# Minibinder variants against YbaZ

One arginine stood apart in the binding site on YbaZ, an O(6)-alkylguanine repair protein from Nevskiaceae. It came from a loop early in the chain, whereas most of the site lay along a later helix and its flanking loops.

Target sequence: MTRVPSKPITAADAYPLIFAVIRRIPRGKVASYAQIAYAAGLPGRARMVGRALADAGGAGPKLPWHRVINAQGRIALPRSSEAYVEQKSRLIAEGVLFEGDRVSFTRYGWKRGSAPVLD

Starting binder sequence: SEEEVKEKAIKKFRKEAREYLKKEKEKYGVSEEFVESVFNKVMSEFEEVMEQLVESAKEEPEVKKKIPNIAKELGRLGMKMLKRLFKRRLKELQ

Predicted starting complex, target first:
Amino acid sequence: MTRVPSKPITAADAYPLIFAVIRRIPRGKVASYAQIAYAAGLPGRARMVGRALADAGGAGPKLPWHRVINAQGRIALPRSSEAYVEQKSRLIAEGVLFEGDRVSFTRYGWKRGSAPVLD
Amino acid sequence: SEEEVKEKAIKKFRKEAREYLKKEKEKYGVSEEFVESVFNKVMSEFEEVMEQLVESAKEEPEVKKKIPNIAKELGRLGMKMLKRLFKRRLKELQ
């Protein structure tokens, strides 16, 4: 059952919540955009997570943006870009193995940020 | 040691990156400032990645065990990133 928020949330209010969740992803673990949105109190707002990361830009070394991937276990950046290679390198450096272009959520998924199974 | 693996990988990568950019500078006639900007960006990111690898090896025995192989793969990816960044920035000049 999708719950309607009691009042609209703005980007100014949402981004800090999203970043706070992302900062908690441990080294060597990954989380999906939907997972981050849910844990931030923004269920269904996975697109806003992507926008928050894009707007952050290379904002400070303290945000582990590289640990956020899509639900299929793939890096969402264009495969031909240098940014794709950067994210892949940072994950590999943390011991996250790729099988082709995918990361196993069973092995590397961050469980604390998981959405409730029944939703 | 993990620190020795990191230092060797950074030294090797710096040399390879310099050699690549020297050839590309001559080939495309770009300024020294253009080349240095690309070099500094890639070196900074590669050094950060190598520091992350050393930290991961302290926490994960599987990483520590495989550190030479992982470092080699990261070097290869670093050169791929360099080539892509150079080509993108070169297109922006045109």
């Amino acid at each position: 059952m999708t719950r309607v928020p009691s009042k609209p949330i703005t980007a100014a209010d949402a981004y800090p919540l999203i970043f706070a969740v992302i900062r908690r992803i441990p080294r060597g673990k990954v989380a999906s955009y939907a997972q981050i949105a849910y844990a931030a109190g923004l269920p269904g707002r996975a697109r806003m997570v992507g926008r928050a990361l894009a707007d952050a830009g290379g904002a400070g070394p303290k945000l582990p943006w590289h640990r956020v991937i899509n639900a299929q276990g793939r890096i969402a950046l264009p495969r031909s870009s240098e940014a794709y290679v950067e994210q892949k390198s940072r994950l590999i450096a943390e011991g996250v193995l790729f099988e082709g272009d995918r990361v196993s959520f069973t092995r590397y998924g961050w469980k604390r940020g998981s959405a409730p199974v029944l939703d | 040691s993990e620190e020795e693996v990191k230092e060797k990988a950074i030294k090797k990568f710096r040399k390879e990156a310099r050699e690549y950019l020297k050839k590309e500078k001559e080939k495309y006639g770009v300024s020294e400032e253009f080349v240095e900007s690309v070099f500094n960006k890639v070196m900074s990111e590669f050094e950060e990645v190598m520091e992350q690898l050393v930290e991961s090896a302290k926490e994960e025995p599987e990483v520590k065990k495989k550190i030479p192989n992982i470092a080699k793969e990261l070097g290869r990816l670093g050169m791929k990133m360099l080539k892509r960044l150079f080509k993108r920035r070169l297109k922006e000049l045109q």

That arginine was target R27, and the main stretch ran from target R79 to G95. The 94-residue minibinder faced the site with its second and third helices, and all swaps were made in the binder. Every structure and outcome here was computed, not measured. Each mutant was compared with the parent sequence, meaning the best design up to that point.

1. Q52D, in helix 2, was expected to help greatly. The glutamine had only grazed target R27, A93 and E94, whereas the aspartate formed a salt bridge and a backbone hydrogen bond with R27. Binder E55 also came to rest against that arginine. Pairing with the positive charge probably outweighed the cost of lying near the negative target E94. The swap entered the parent sequence.

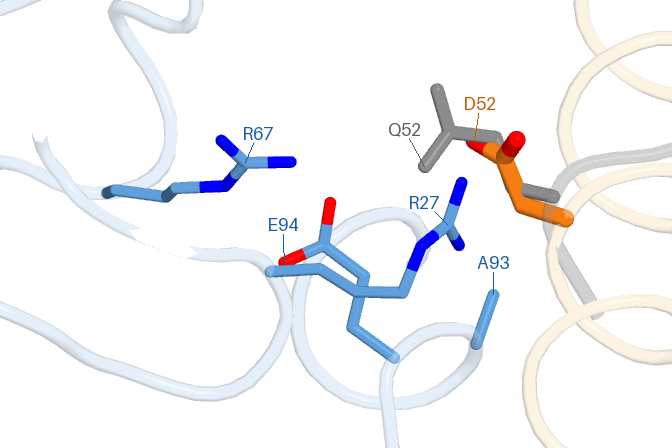
Q52D near target R27, R67, A93 and E94, with the old side chain gray, the new one orange and target residues blue. Here and below, any dashes link polar atoms that lie close in one sampled model; only those that persist from model to model count as bonds in the text.

2. R84A, in helix 3, was expected to hurt badly. The arginine had hydrogen-bonded to the backbone of target R79, S80 and S81 and lain against S80, S81, E82 and V85. Alanine scarcely reached target S80 and E82, and binder R88 stopped packing against E82. Losing these contacts may have loosened this end of the interface in this parent sequence, which kept its arginine.

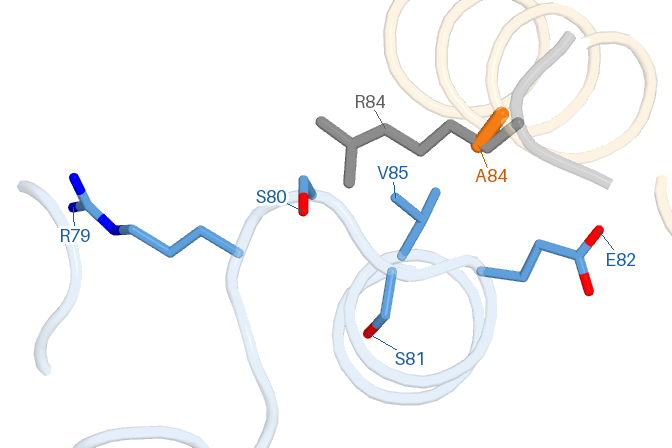
R84A beside target R79, S80, S81, E82 and V85.

3. The helix 3 swap L74V was expected to hurt severely and was dropped. Leucine had rested on target S89, I92 and A93, while valine only brushed V85 and S89, and the binder sat in a different pose. The shorter, beta-branched side chain may have fitted poorly against the target helix, although the shift made a purely local explanation uncertain.

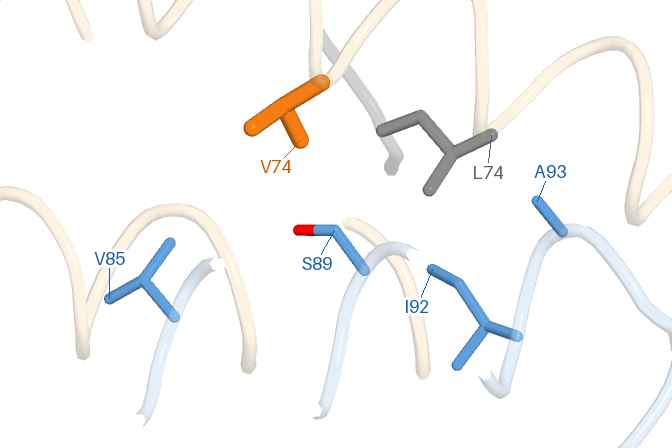
L74V with target V85, S89, I92 and A93.

4. Lengthening the helix 2 acid with D52E was expected to hurt. Glutamate kept the salt bridge to target R27 and leaned on R27, A93 and E94, still close to the last one's negative charge. However, the backbone hydrogen bond to R27 disappeared, as did the packing of binder E55 against it. Since the charge was unchanged, geometry was the likelier cause. Aspartate stayed.

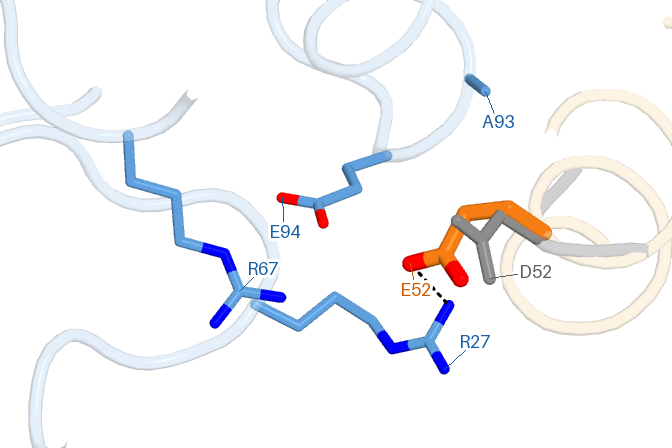
D52E near target R27, R67, A93 and E94.

5. S56G, also in helix 2, was expected to hurt a great deal. Serine had hydrogen-bonded to target R27 and the backbone of A93 while sitting against E94. Glycine retained just a faint touch on R27, and binder E55 again lost its packing there. The missing hydroxyl and glycine's low helix propensity could both have contributed, and serine was retained.

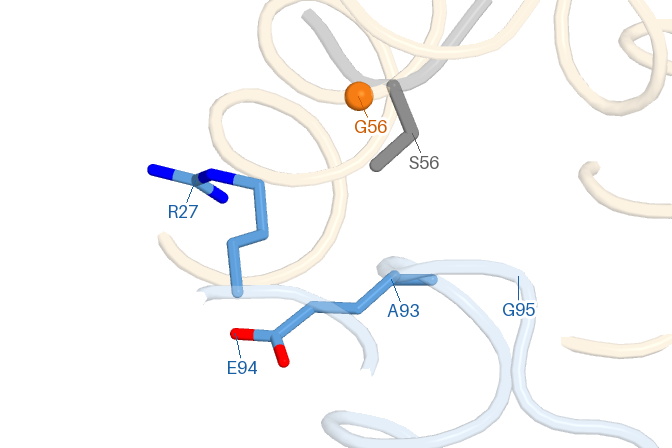
S56G with target R27, A93, E94 and G95.

6. Removing the helix 3 side chain with R84G was expected to hurt. The arginine's hydrogen bonds to the target loop gave way to a marginal contact with target E82. Binder L85 gained a backbone hydrogen bond to that glutamate, perhaps explaining why the penalty was smaller than with alanine. The parent sequence was unchanged.

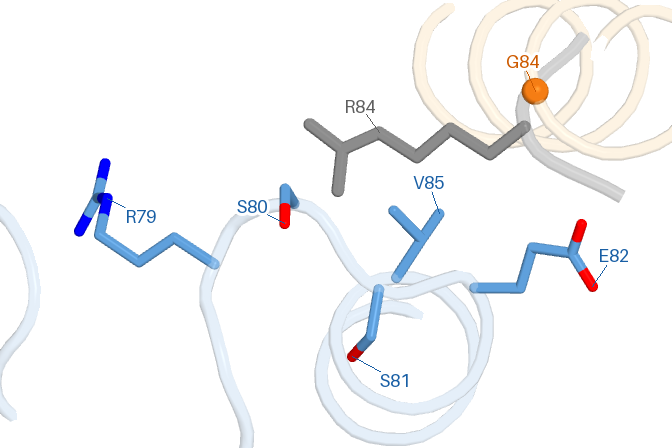
R84G beside target R79, S80, S81, E82 and V85.

7. Together, E60Q in the loop after helix 2 and K80L in helix 3 were expected to help. Binder E60 had made no lasting contact, but glutamine hydrogen-bonded to the backbone of target E94. At binder position 80, both lysine and leucine lay against target V85. The new bond, less negative charge near E94 or a more hydrophobic partner for V85 could each have mattered, so neither swap could be credited alone. Both were carried forward.

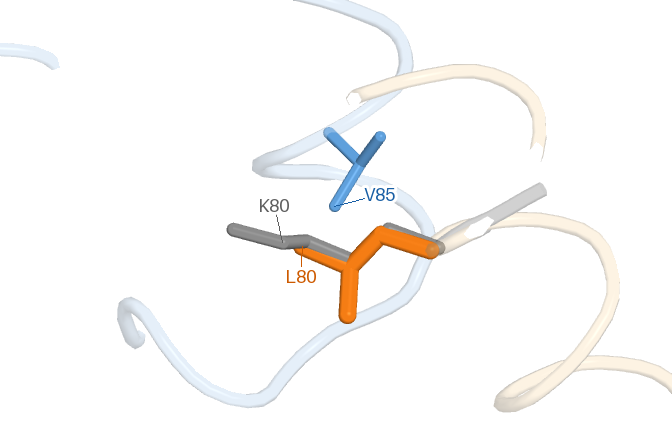
K80L next to target V85.

8. L53M in helix 2, paired with E62D in helix 3, was expected to make little difference. Methionine settled onto target A93, which leucine had only skimmed, while the shorter acid lost the salt bridge to target R107. Elsewhere, binder D52 paired with target R90, binder I70 met target I92, and binder L77 met target S89. The gains and the loss may have cancelled, or all been minor. Neither swap was kept.

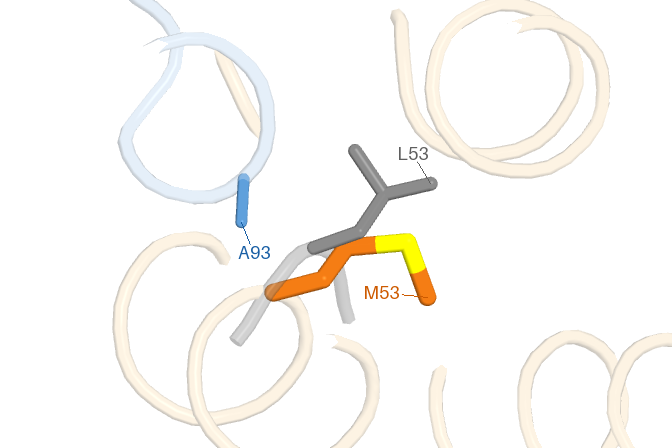
L53M next to target A93.

9. No real change was expected from E55N in helix 2, and it was not adopted. Asparagine gave up most of the glutamate's contact with target R27, while binder L77 picked up target S89. This suggested that the packing of binder E55 had been a minor part of the earlier results at positions 52 and 56.

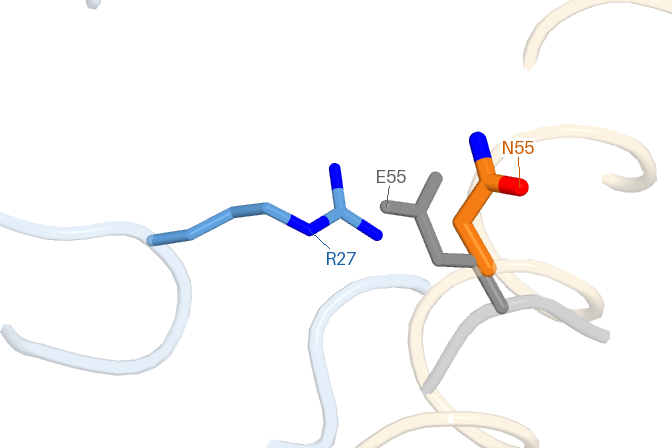
E55N next to target R27.

10. The loop swap Q60L was expected neither to help nor to hurt. Leucine lost the hydrogen bond to the backbone of target E94 and hardly reached R27 or E94. Binder D52 moved its salt bridge from target R27 to R90, binder I70 gained target I92, and binder M81 lost target E86. The glutamine's bond therefore looked replaceable, although Q60 stayed in the parent sequence.

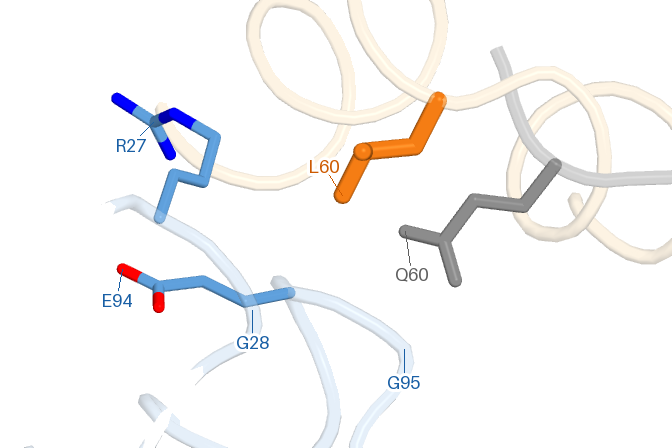
Q60L near target R27, G28, E94 and G95.

11. A mutant combining D52E in helix 2 with L74A in helix 3 was expected to be about neutral. This time the glutamate held both the salt bridge and the backbone hydrogen bond to target R27. Alanine surrendered nearly all of the leucine's packing, but binder I70 and E73 closed onto target I92, and binder V63 onto target G95. These contacts may have compensated, which would explain the contrast with D52E alone and L74V in an earlier parent sequence. The pair was not kept.

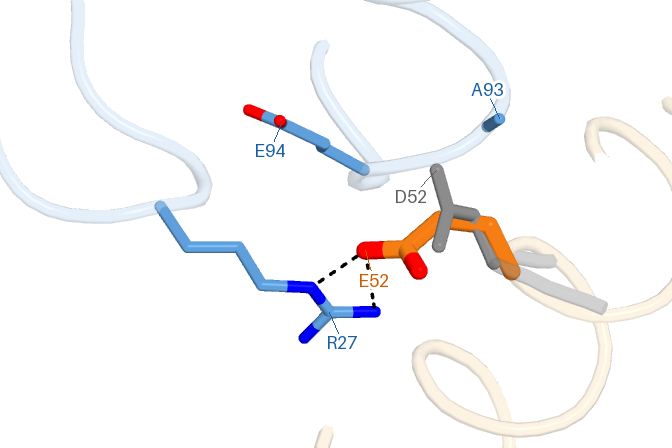
D52E with target R27, A93 and E94.

12. L53I, in helix 2, was expected to hurt. Isoleucine sat more closely on target A93 and gained a hydrogen bond to it, backbone to backbone, but binder L74 lost its own contact with that alanine. A beta-branched residue may have disturbed the neighbouring packing in a way that methionine had not. Leucine remained.

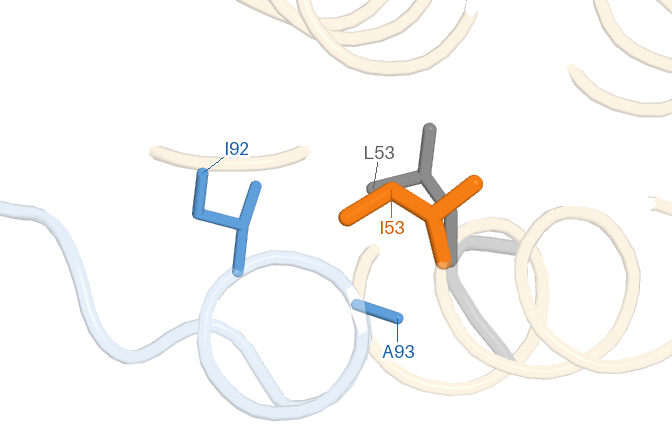
L53I beside target I92 and A93.

13. Reversing a helix 3 charge with R84E was expected to have little effect. Glutamate lost the hydrogen bonds to the target loop and only grazed target S80 and E82, much as alanine had. Binder E45 was no longer close to the like-charged target E86, a possible offset, but the contacts did not really explain why this swap was tolerated. The parent sequence, which had changed since the alanine and glycine mutants, kept R84.

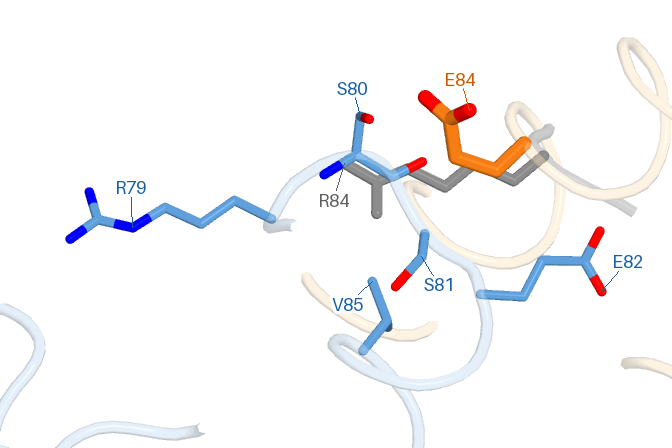
R84E beside target R79, S80, S81, E82 and V85.

14. E45I, in helix 2, was expected to help. The glutamate had placed its negative charge near target E86, whereas isoleucine packed against that residue. Binder V49 gained contact with target R90, although binder S56 lost its hydrogen bond to target R27. Trading repulsion for nonpolar contact was the likely benefit, and I45 joined the parent sequence.

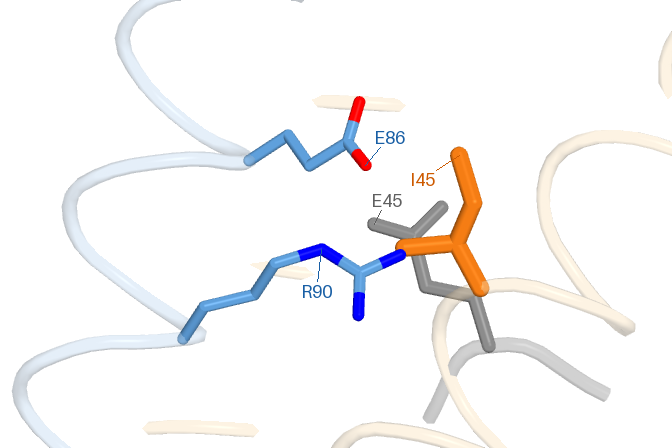
E45I near target E86 and R90.

15. Little change was expected from L77F in helix 3. Leucine had covered target V85, and the ring extended to target K88 and I92 as well. Binder S56 also regained its bond to target R27. The broader contact brought no evident advantage, so leucine stayed.

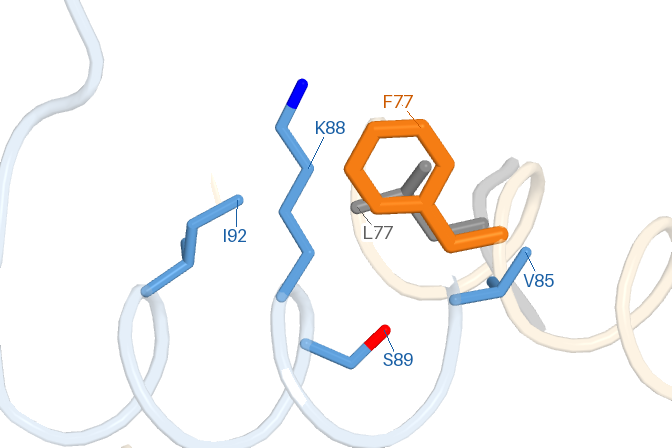
L77F with target V85, K88, S89 and I92.

16. V63L, early in helix 3, was expected to leave things much as they were. Leucine reached target G95, which valine had only brushed, and the bond between binder S56 and target R27 returned. Extra packing at this edge apparently counted for little, and the swap was set aside.

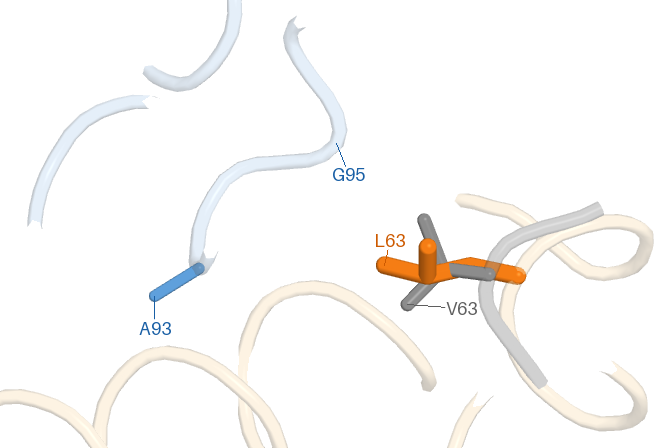
V63L near target A93 and G95.

17. Neutralising a helix 3 acid with E62Q was expected to make no appreciable difference. The salt bridge to target R107 vanished with nothing in its place. As in the mutant containing E62D, that pairing seemed dispensable, perhaps because water competes well for peripheral charges. The parent sequence kept E62.

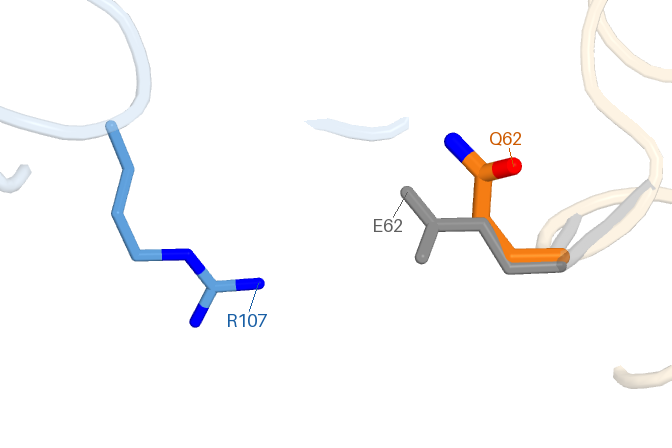
E62Q next to target R107.

18. I45E in helix 2, combined with L77F in helix 3, was expected to hurt. The restored glutamate again brought like charge close to target E86, and binder V49 lost target R90. Phenylalanine spanned target V85, K88 and I92, and binder S56 bonded to target R27, as before. Because L77F alone had been neutral in the same parent sequence, the loss pointed to I45E. Neither swap was kept.

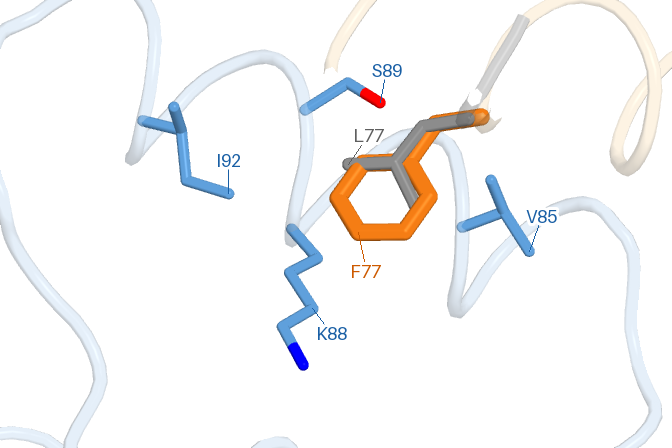
L77F beside target V85, K88, S89 and I92.

The best design overall carried E45I, Q52D, E60Q and K80L. It was predicted to be far better than the start, and its interface was modelled with confidence.

Final binder sequence: SEEEVKEKAIKKFRKEAREYLKKEKEKYGVSEEFVESVFNKVMSIFEEVMEDLVESAKEQPEVKKKIPNIAKELGRLGMLMLKRLFKRRLKELQ

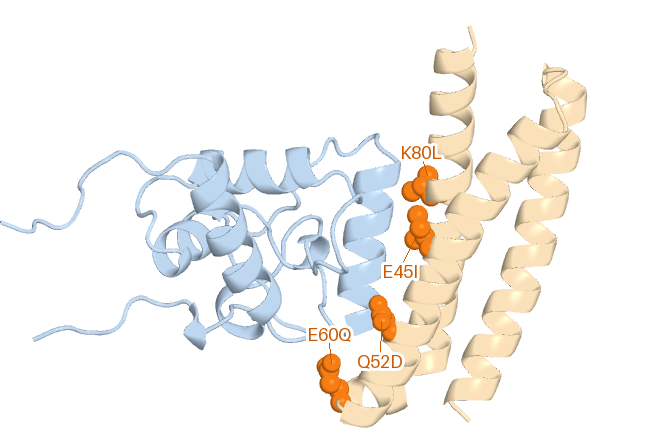
The whole final complex, with the target pale blue, the binder pale orange and the side chains that differ from the start as orange spheres.

Against this target, the predictions favored an acid at binder position 52, preferably aspartate, facing target R27, and serine at binder position 56 to bond with the backbone of target A93. At binder position 45, opposite target E86, they preferred nonpolar isoleucine to an acid. They also favored uncharged Q60 and L80 in the binder as a pair, without separating their contributions.

Binder L74 against target S89, I92 and A93, and binder R84 against the target loop at R79 to S81, were the safest choices, although each was replaced without penalty in one later mutant. The binder residues to avoid were beta-branched ones at 53 and 74, glycine at 56, alanine or glycine at 84, and glutamate at 45. The predictions were largely indifferent to extra bulk at binder positions 63 and 77 and to the salt bridge with target R107.